Substitutions in a minibinder against an Acetatifactor DUF402 domain-containing protein

The starting design is a 72-residue minibinder that lays two helices against a DUF402 domain-containing protein from Acetatifactor.

Target sequence: MNISRIYRKRIIPKDLIPLDDDIIVAQDEETLITKWKTLNPKTAFSHGCSCFFLKEGIKVSKVYRSDGSVLRWYCDIVDFSFDPEEGSMTYTDLLADVIIDSQGLVKVVDLDELAEAMEHDWITKEQAIRCLQNLNRLLTLIYRDKFDRLQARLEGLGL

Starting binder sequence: GILSELRKIDRVYRKFLRQRFRLRKRLLRQKAREEGSGQGEFDAEEAAIEEQSAADEREAAEIVERIARRAQ

Here is the predicted structure of the unmutated complex.
Amino acid sequence: MNISRIYRKRIIPKDLIPLDDDIIVAQDEETLITKWKTLNPKTAFSHGCSCFFLKEGIKVSKVYRSDGSVLRWYCDIVDFSFDPEEGSMTYTDLLADVIIDSQGLVKVVDLDELAEAMEHDWITKEQAIRCLQNLNRLLTLIYRDKFDRLQARLEGLGL
Amino acid sequence: GILSELRKIDRVYRKFLRQRFRLRKRLLRQKAREEGSGQGEFDAEEAAIEEQSAADEREAAEIVERIARRAQ
């Protein structure tokens, strides 16, 4: 399937938005790669690129400051759904993220939001299991010094 | 299930927390050697690193317990 449109679905806050300003740079059966920029006046970052690992349920983003330096790498645990008639992919943020800063320090974030979503039944038990399974695979890969495997598509494109 | 994946995550993330703590301590010692920090300044910075590490551990444990309660 050739994806031409991307939607982001969030659980907290509940929304579904088209990412029509993101640029699809490349895709194959295993990955989809985008470039994006923020119009938000937040001071920390201005733009980035992302690789969606469609089988692994992980979105890996290289995040830049406005001066072009790398601020951080940001990993989201996500689910995917596809609409072949529209040619679209929807990804759902499952409320678990991993940040790797410029010094290589690793932080898991948003697990308190995952707990909240489970407490209110905003996320299914199956989604929670998938989120934790994929988070564990991601953390294990990073711990074994193999994060470069997830960076490779973006780095290979010079992004 | 949820509980088994949660235990695995708790184990691996605590390894990252210990690595972060060790790195920050190593960088503090290197800074002290290169800049000649006074003993009081070194002790205060070391205490801050230890306090943050303990807080990180408590936060992780609390979140793990919240998720575990919902899995039951």

Binder helix 1 runs along the target's helical surface from Lys125 to Tyr143 and reaches the strand spanning Leu105 to Val108. Helix 2 covers target residues between Leu111 and Asp121. Nothing here is measured, as all structures and outcomes are computed predictions. Each mutant is made from, and compared with, the best design so far, called the parent.

(1) In the model, Arg66→Ile renders the binder less sticky toward the target. On helix 2, arginine rests against target Ala115 and forms a salt bridge with target Glu119. Isoleucine keeps only the Ala115 contact, and binder Ile63 parts from target Asp112. The missing charge pair is the likely cost, and the parent stays.

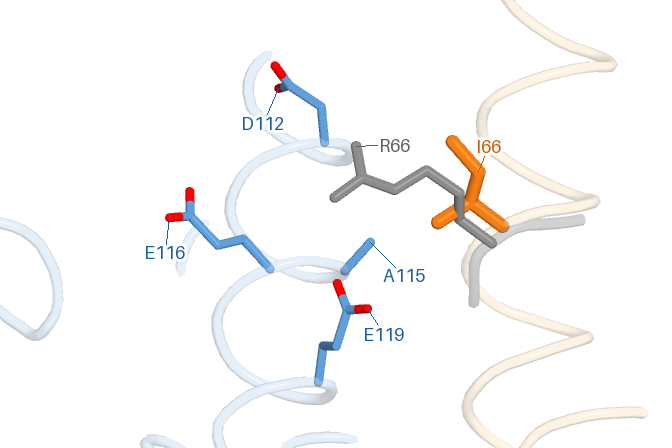
Arg66→Ile, with the old side chain gray, the new one orange, and target Asp112, Ala115, Glu116 and Glu119 blue. In every panel, a dashed line is a polar contact in that particular model; the description keeps to bonds found in a majority of the models.

(2) With Phe16→Trp, predicted binding goes down. On helix 1, phenylalanine sits among target Val106, Leu139, Ile142 and Tyr143, a hydrophobic patch between strand and helix. Tryptophan reaches only Val106 and Lys107 on the strand, while binder Tyr13 and Arg20 lose packing there. The larger ring seems to displace the binder, and Phe16 is retained.

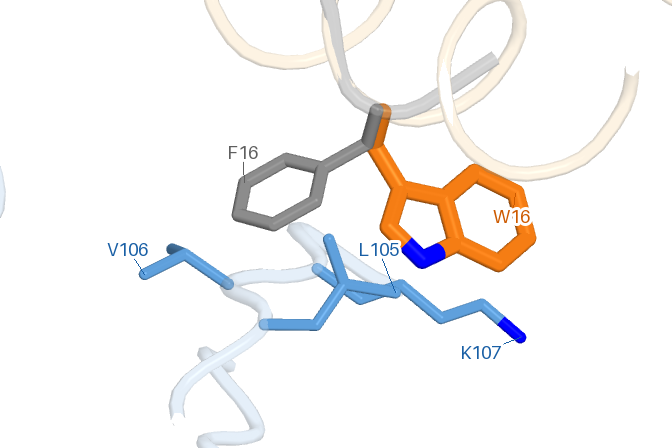
Phe16→Trp near target Leu105, Val106 and Lys107, with the old binder laid onto the new pose.

(3) Of the parent and the Arg70→Ala mutant, the better predicted binder is the mutant. Near the end of helix 2, alanine still touches target Met118 and Glu119, but gives up arginine's hydrogen bond to the Met118 backbone and its salt bridge with target Asp121. Binder Ile2 now reaches Met118, and binder Arg66 lies against Glu119. A short side chain may let its neighbors settle closer, outweighing the lost polar contacts. This mutant becomes the parent.

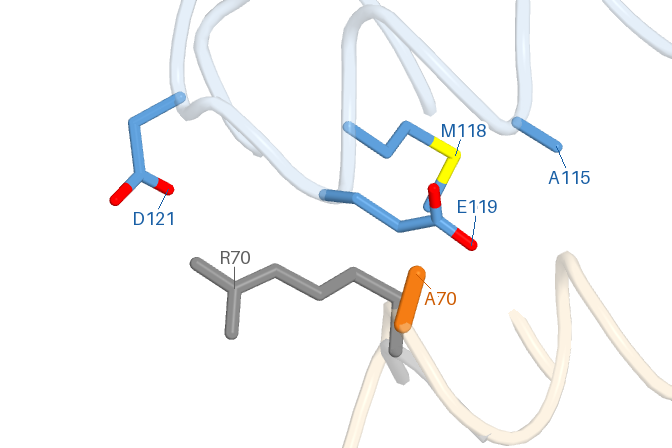
Arg70→Ala beside target Ala115, Met118, Glu119 and Asp121.

(4) Modelled engagement of the target by the Tyr13→Leu mutant is essentially unchanged. Leucine preserves this helix 1 position's contact with target Val108, but loses the hydrogen bond to that residue's backbone and the contact with target Lys107. Those interactions apparently add little on balance. The parent keeps Tyr13.

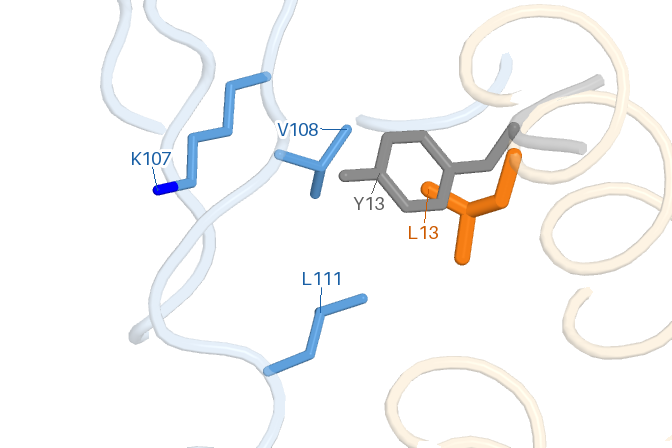
Tyr13→Leu with target Lys107, Val108 and Leu111.

(5) Gln19→Val is predicted to leave the binder about as sticky as before. Glutamine, on helix 1, leans on target Tyr143, whereas the shorter valine scarcely reaches it. This contact therefore looks dispensable, and the substitution is not carried forward.

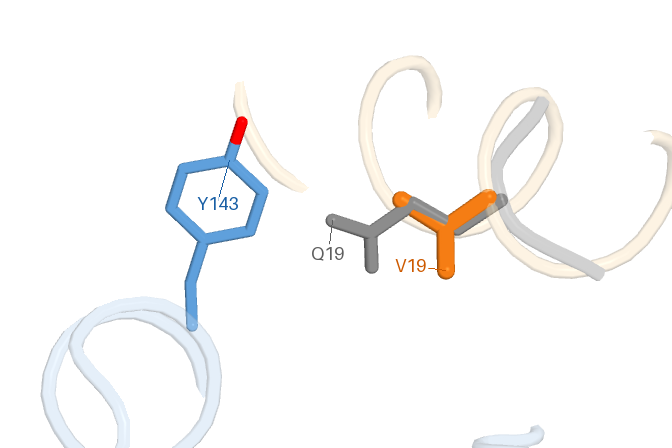
Gln19→Val next to target Tyr143.

(6) For Phe16→Trp, now made in the Ala70 parent, computed binding goes down sharply. Tryptophan stays against target Val106, Leu139 and Ile142, but both it and binder Gln19 lose target Tyr143, and binder Arg66 loses its packing against target Glu119. New hydrogen bonds from binder Glu5 and Ile9 to target Asn136 do not compensate. The indole again appears too bulky, and the parent stands.

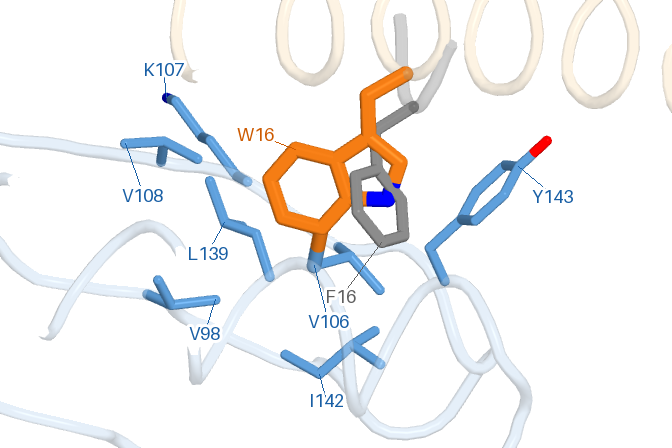
Phe16→Trp among target residues including Val106, Leu139, Ile142 and Tyr143.

(7) Between the parent and the Phe16→Tyr mutant, the prediction favors the parent. Tyrosine hydrogen-bonds to the backbones of target Leu139 and Tyr143 but loses contact with target Ile142. Burying a hydroxyl means stripping it of water and finding room for it, which may cost more than the new bonds return. Phe16 stays.

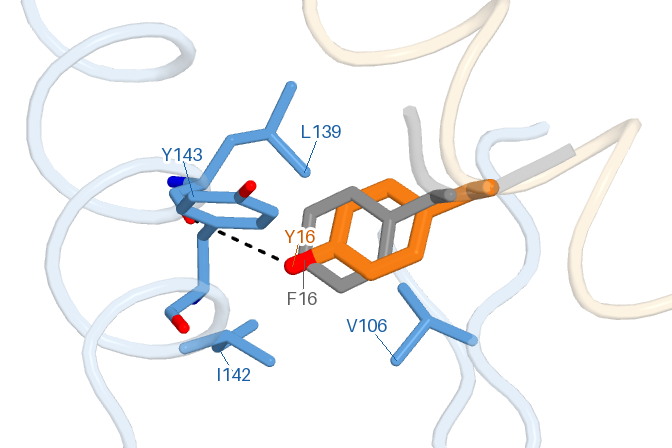
Phe16→Tyr with target Val106, Leu139, Ile142 and Tyr143.

(8) Predicted engagement of the target by the Arg20→Asn mutant intensifies. In the parent, this helix 1 arginine only rests on target Leu105, without the hydrogen bond to the target Val106 backbone seen in the starting design. Asparagine makes both contacts. Binder Leu23, Leu27 and Ile67 also gain target Gly104, Gln103 and Leu111, respectively, suggesting that the short amide draws the binder closer to the strand. This mutant becomes the parent.

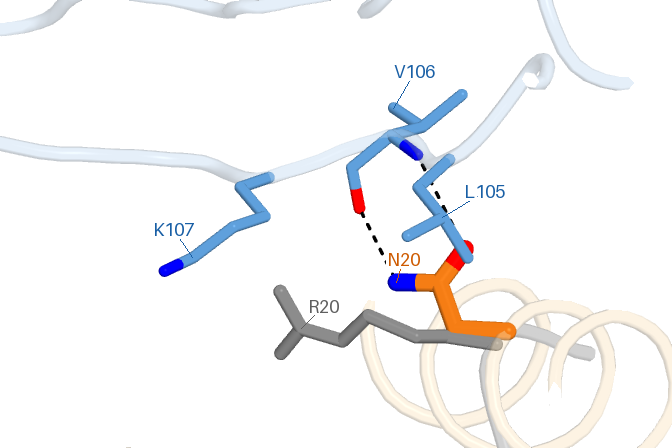
Arg20→Asn beside target Leu105, Val106 and Lys107.

(9) Arg24→Tyr renders the modelled binder less sticky. Either side chain lies against target Leu105 from helix 1, and the mutant adds a contact between binder Val12 and target Tyr143. The contacts do not explain the decline, and Arg24 is retained.

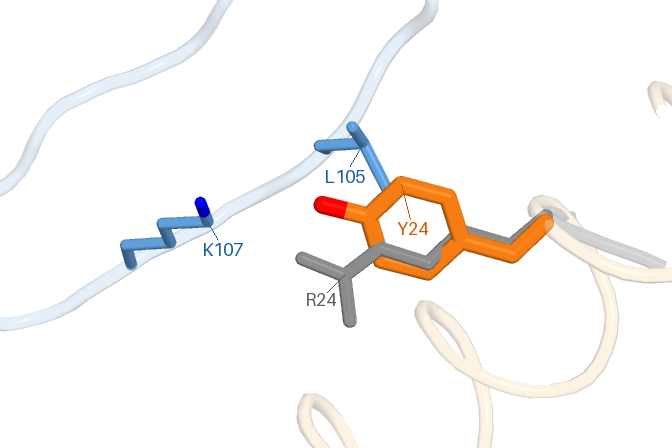
Arg24→Tyr near target Leu105 and Lys107.

(10) With Arg24→Glu, predicted binding stays about level. Glutamate also touches target Leu105, although binder Ile67 slips off target Leu111. Since charge reversal is tolerated, a positive charge seems unnecessary here. The parent is unchanged.

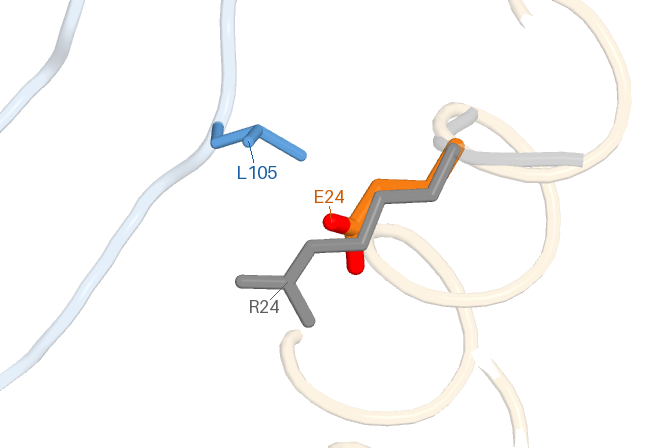
Arg24→Glu against target Leu105.

(11) Of the parent and the Val12→Thr mutant, neither is clearly the better predicted binder. Both residues meet target Leu139 from helix 1. Threonine has nearly the same branched shape as valine, which probably preserves the fit despite its hydroxyl. Val12 stays.

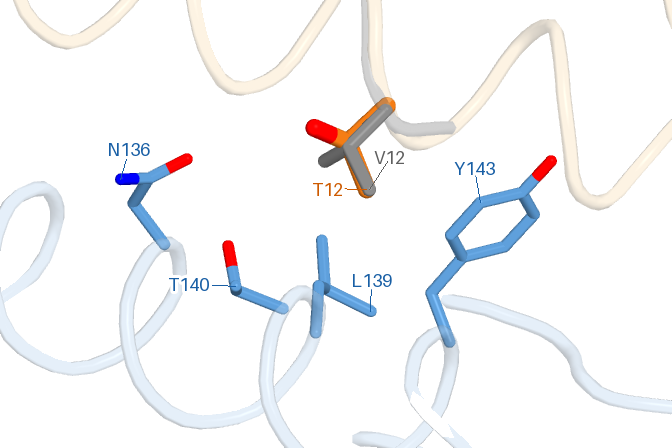
Val12→Thr with target Asn136, Leu139, Thr140 and Tyr143.

(12) Computed engagement of the target by the Arg24→Ile mutant wanes. As with tyrosine, the contact with target Leu105 persists and binder Val12 gains target Tyr143, so no lost contact accounts for the result. Arginine and glutamate both outperform the more hydrophobic residues, perhaps because the position is partly exposed to water. The parent stands.

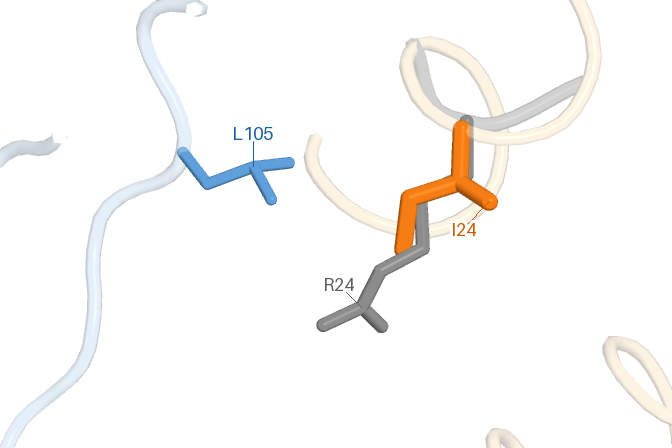
Arg24→Ile against target Leu105.

(13) Together, Glu5→Leu, Tyr13→Met and Ala70→Arg leave the binder about as sticky in the model. On helix 1, Leu5 keeps glutamate's contacts with target Leu132 and Gln133. Met13 touches target Val108 and Leu111, giving up target Lys107 and the backbone hydrogen bond. Arg70 recovers its polar contacts with target Met118 and Asp121, while the packing gained with alanine disappears. Opposing effects may cancel, but they cannot be separated here, and the set is not adopted.

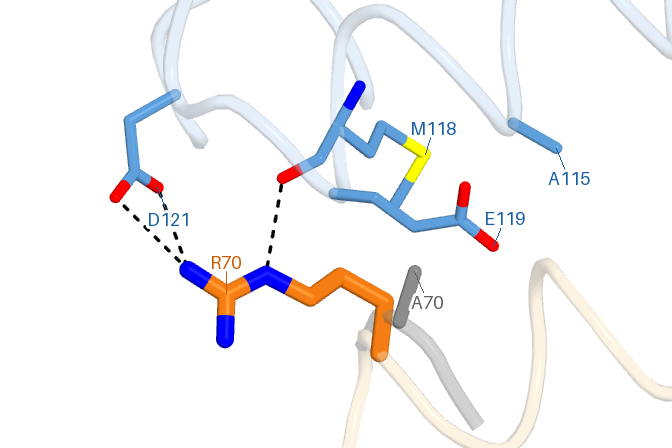
Ala70→Arg beside target Ala115, Met118, Glu119 and Asp121.

(14) For Gln19→Ile, expected binding holds roughly steady. Isoleucine lies against target Tyr143 just as glutamine does. Taken with the valine mutant, this suggests that a hydrophobic side chain offers no advantage here. Gln19 remains.

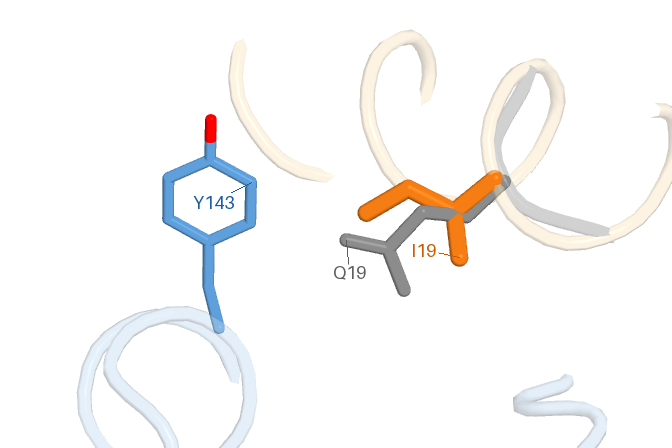
Gln19→Ile next to target Tyr143.

(15) Of the parent and the Ile67→Trp mutant, the parent is predicted to bind better. On helix 2, isoleucine fits against target Leu111, Ala115 and Met118. Tryptophan trades the Leu111 packing for a hydrogen bond to its backbone and extends to target Leu114 and Leu132. However, binder Lys8, Arg66 and Ala70 lose packing against target Asn136, Glu119 and Met118, respectively. The large ring may prop its neighbors away, and Ile67 is kept.

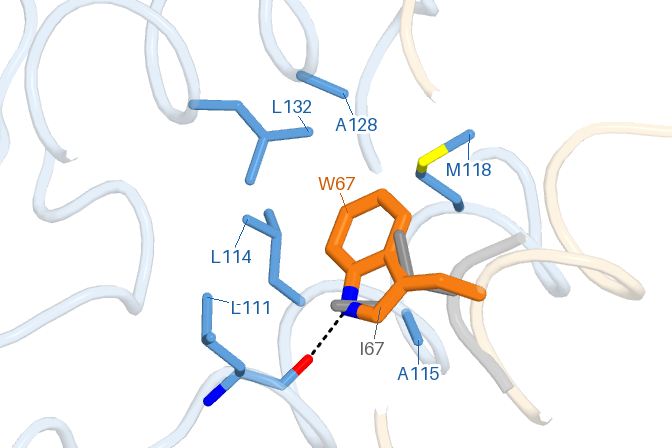
Ile67→Trp among target residues including Leu111, Leu114, Met118 and Leu132.

(16) Modelled engagement by the Ile67→Val mutant persists largely unchanged. Valine holds target Ala115 and Met118 but no longer reaches target Leu111. The site seems to accept a slightly smaller residue more readily than a much larger one. The parent stays.

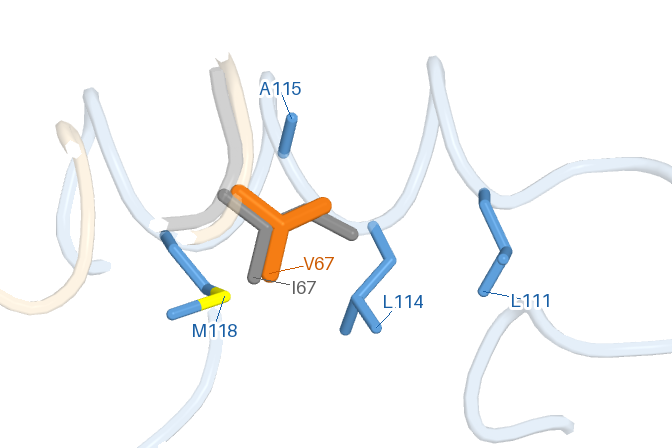
Ile67→Val with target Leu111, Leu114, Ala115 and Met118.

(17) Glu5→Asn makes the binder no more or less sticky to any clear degree in the prediction. Asparagine meets target Leu132 and Gln133, as glutamate does, so the negative charge appears unimportant. The substitution is not adopted.

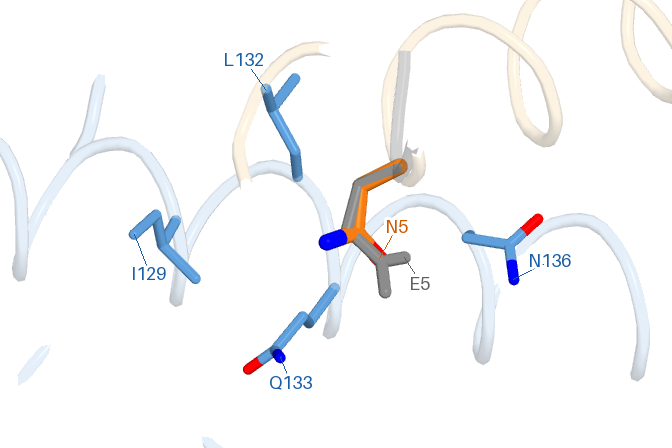
Glu5→Asn near target Ile129, Leu132, Gln133 and Asn136.

(18) With Tyr13→Ile, Arg66→Phe and Ala71→Tyr combined, predicted binding goes down. Ile13 retains only the packing against target Val108, and Phe66 keeps target Ala115 but loses the salt bridge to target Glu119. At the end of helix 2, Tyr71 lies against target Met118 and Lys125, where alanine merely grazed Met118. The lost salt bridge echoes Arg66→Ile, although no single substitution can be blamed. The parent is retained.

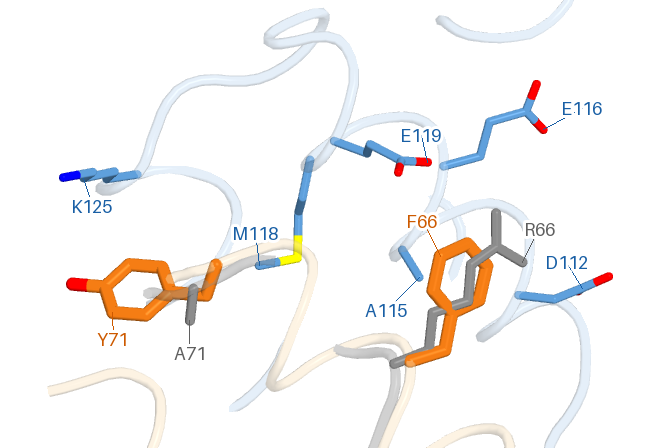
Arg66→Phe and Ala71→Tyr with target residues including Ala115, Met118, Glu119 and Lys125.

(19) Between the parent and the mutant carrying Glu5→Leu, Ile9→Val and Phe16→Ile, the better predicted binder is the mutant. Leu5 adds target Ile129 to its position's contacts, and Val9 keeps target Leu132, Leu135 and Asn136. Ile16 holds target Val106, Leu139 and Tyr143 but not Ile142. Binder Gln19 gains a hydrogen bond to the Tyr143 backbone, and binder Glu59 forms a salt bridge with target Lys107. These aliphatic side chains may seat helix 1 more snugly, but the credit belongs to the set, which is carried forward.

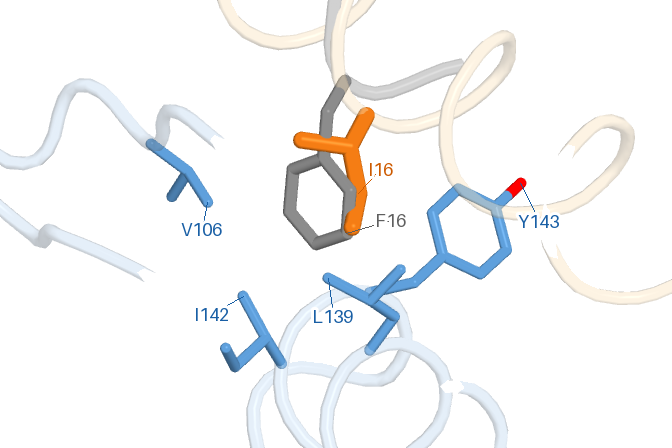
Phe16→Ile with target Val106, Leu139, Ile142 and Tyr143.

Mutant 19 ranks highest in the series, combining Glu5→Leu, Ile9→Val, Phe16→Ile, Arg20→Asn and Arg70→Ala. It is predicted to bind far better than the starting design, and its interface is modelled with confidence.

Final binder sequence: GILSLLRKVDRVYRKILRQNFRLRKRLLRQKAREEGSGQGEFDAEEAAIEEQSAADEREAAEIVERIARAAQ

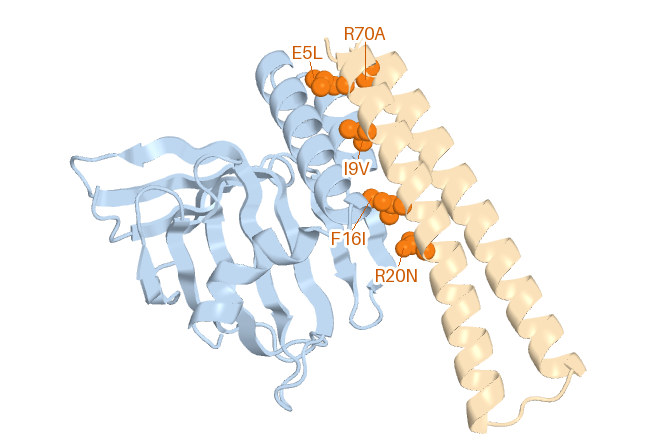
The final complex, with the target pale blue, the binder pale orange, and side chains that differ from the start as orange spheres.

The predictions favor a hydrophobic face on binder helix 1, with moderately sized side chains at positions 5, 9, 12 and 16 following the target helix from Ile129 to Tyr143. Position 16 is especially sensitive: phenylalanine serves, as does isoleucine alongside Leu5 and Val9, whereas tryptophan and tyrosine are disfavored. At position 20, they favor a short amide that hydrogen-bonds to the target Val106 backbone. Positions 12, 13 and 19 tolerate the single substitutions tried, while position 24 does better with either charge than with tyrosine or isoleucine.

On binder helix 2, the predictions favor arginine at 66 to pair with target Glu119, isoleucine or valine at 67 against target Ala115 and Met118, and alanine at 70. They argue against trading that salt bridge for a hydrophobic side chain, and against oversized rings at 16 or 67, even where these bring new hydrogen bonds.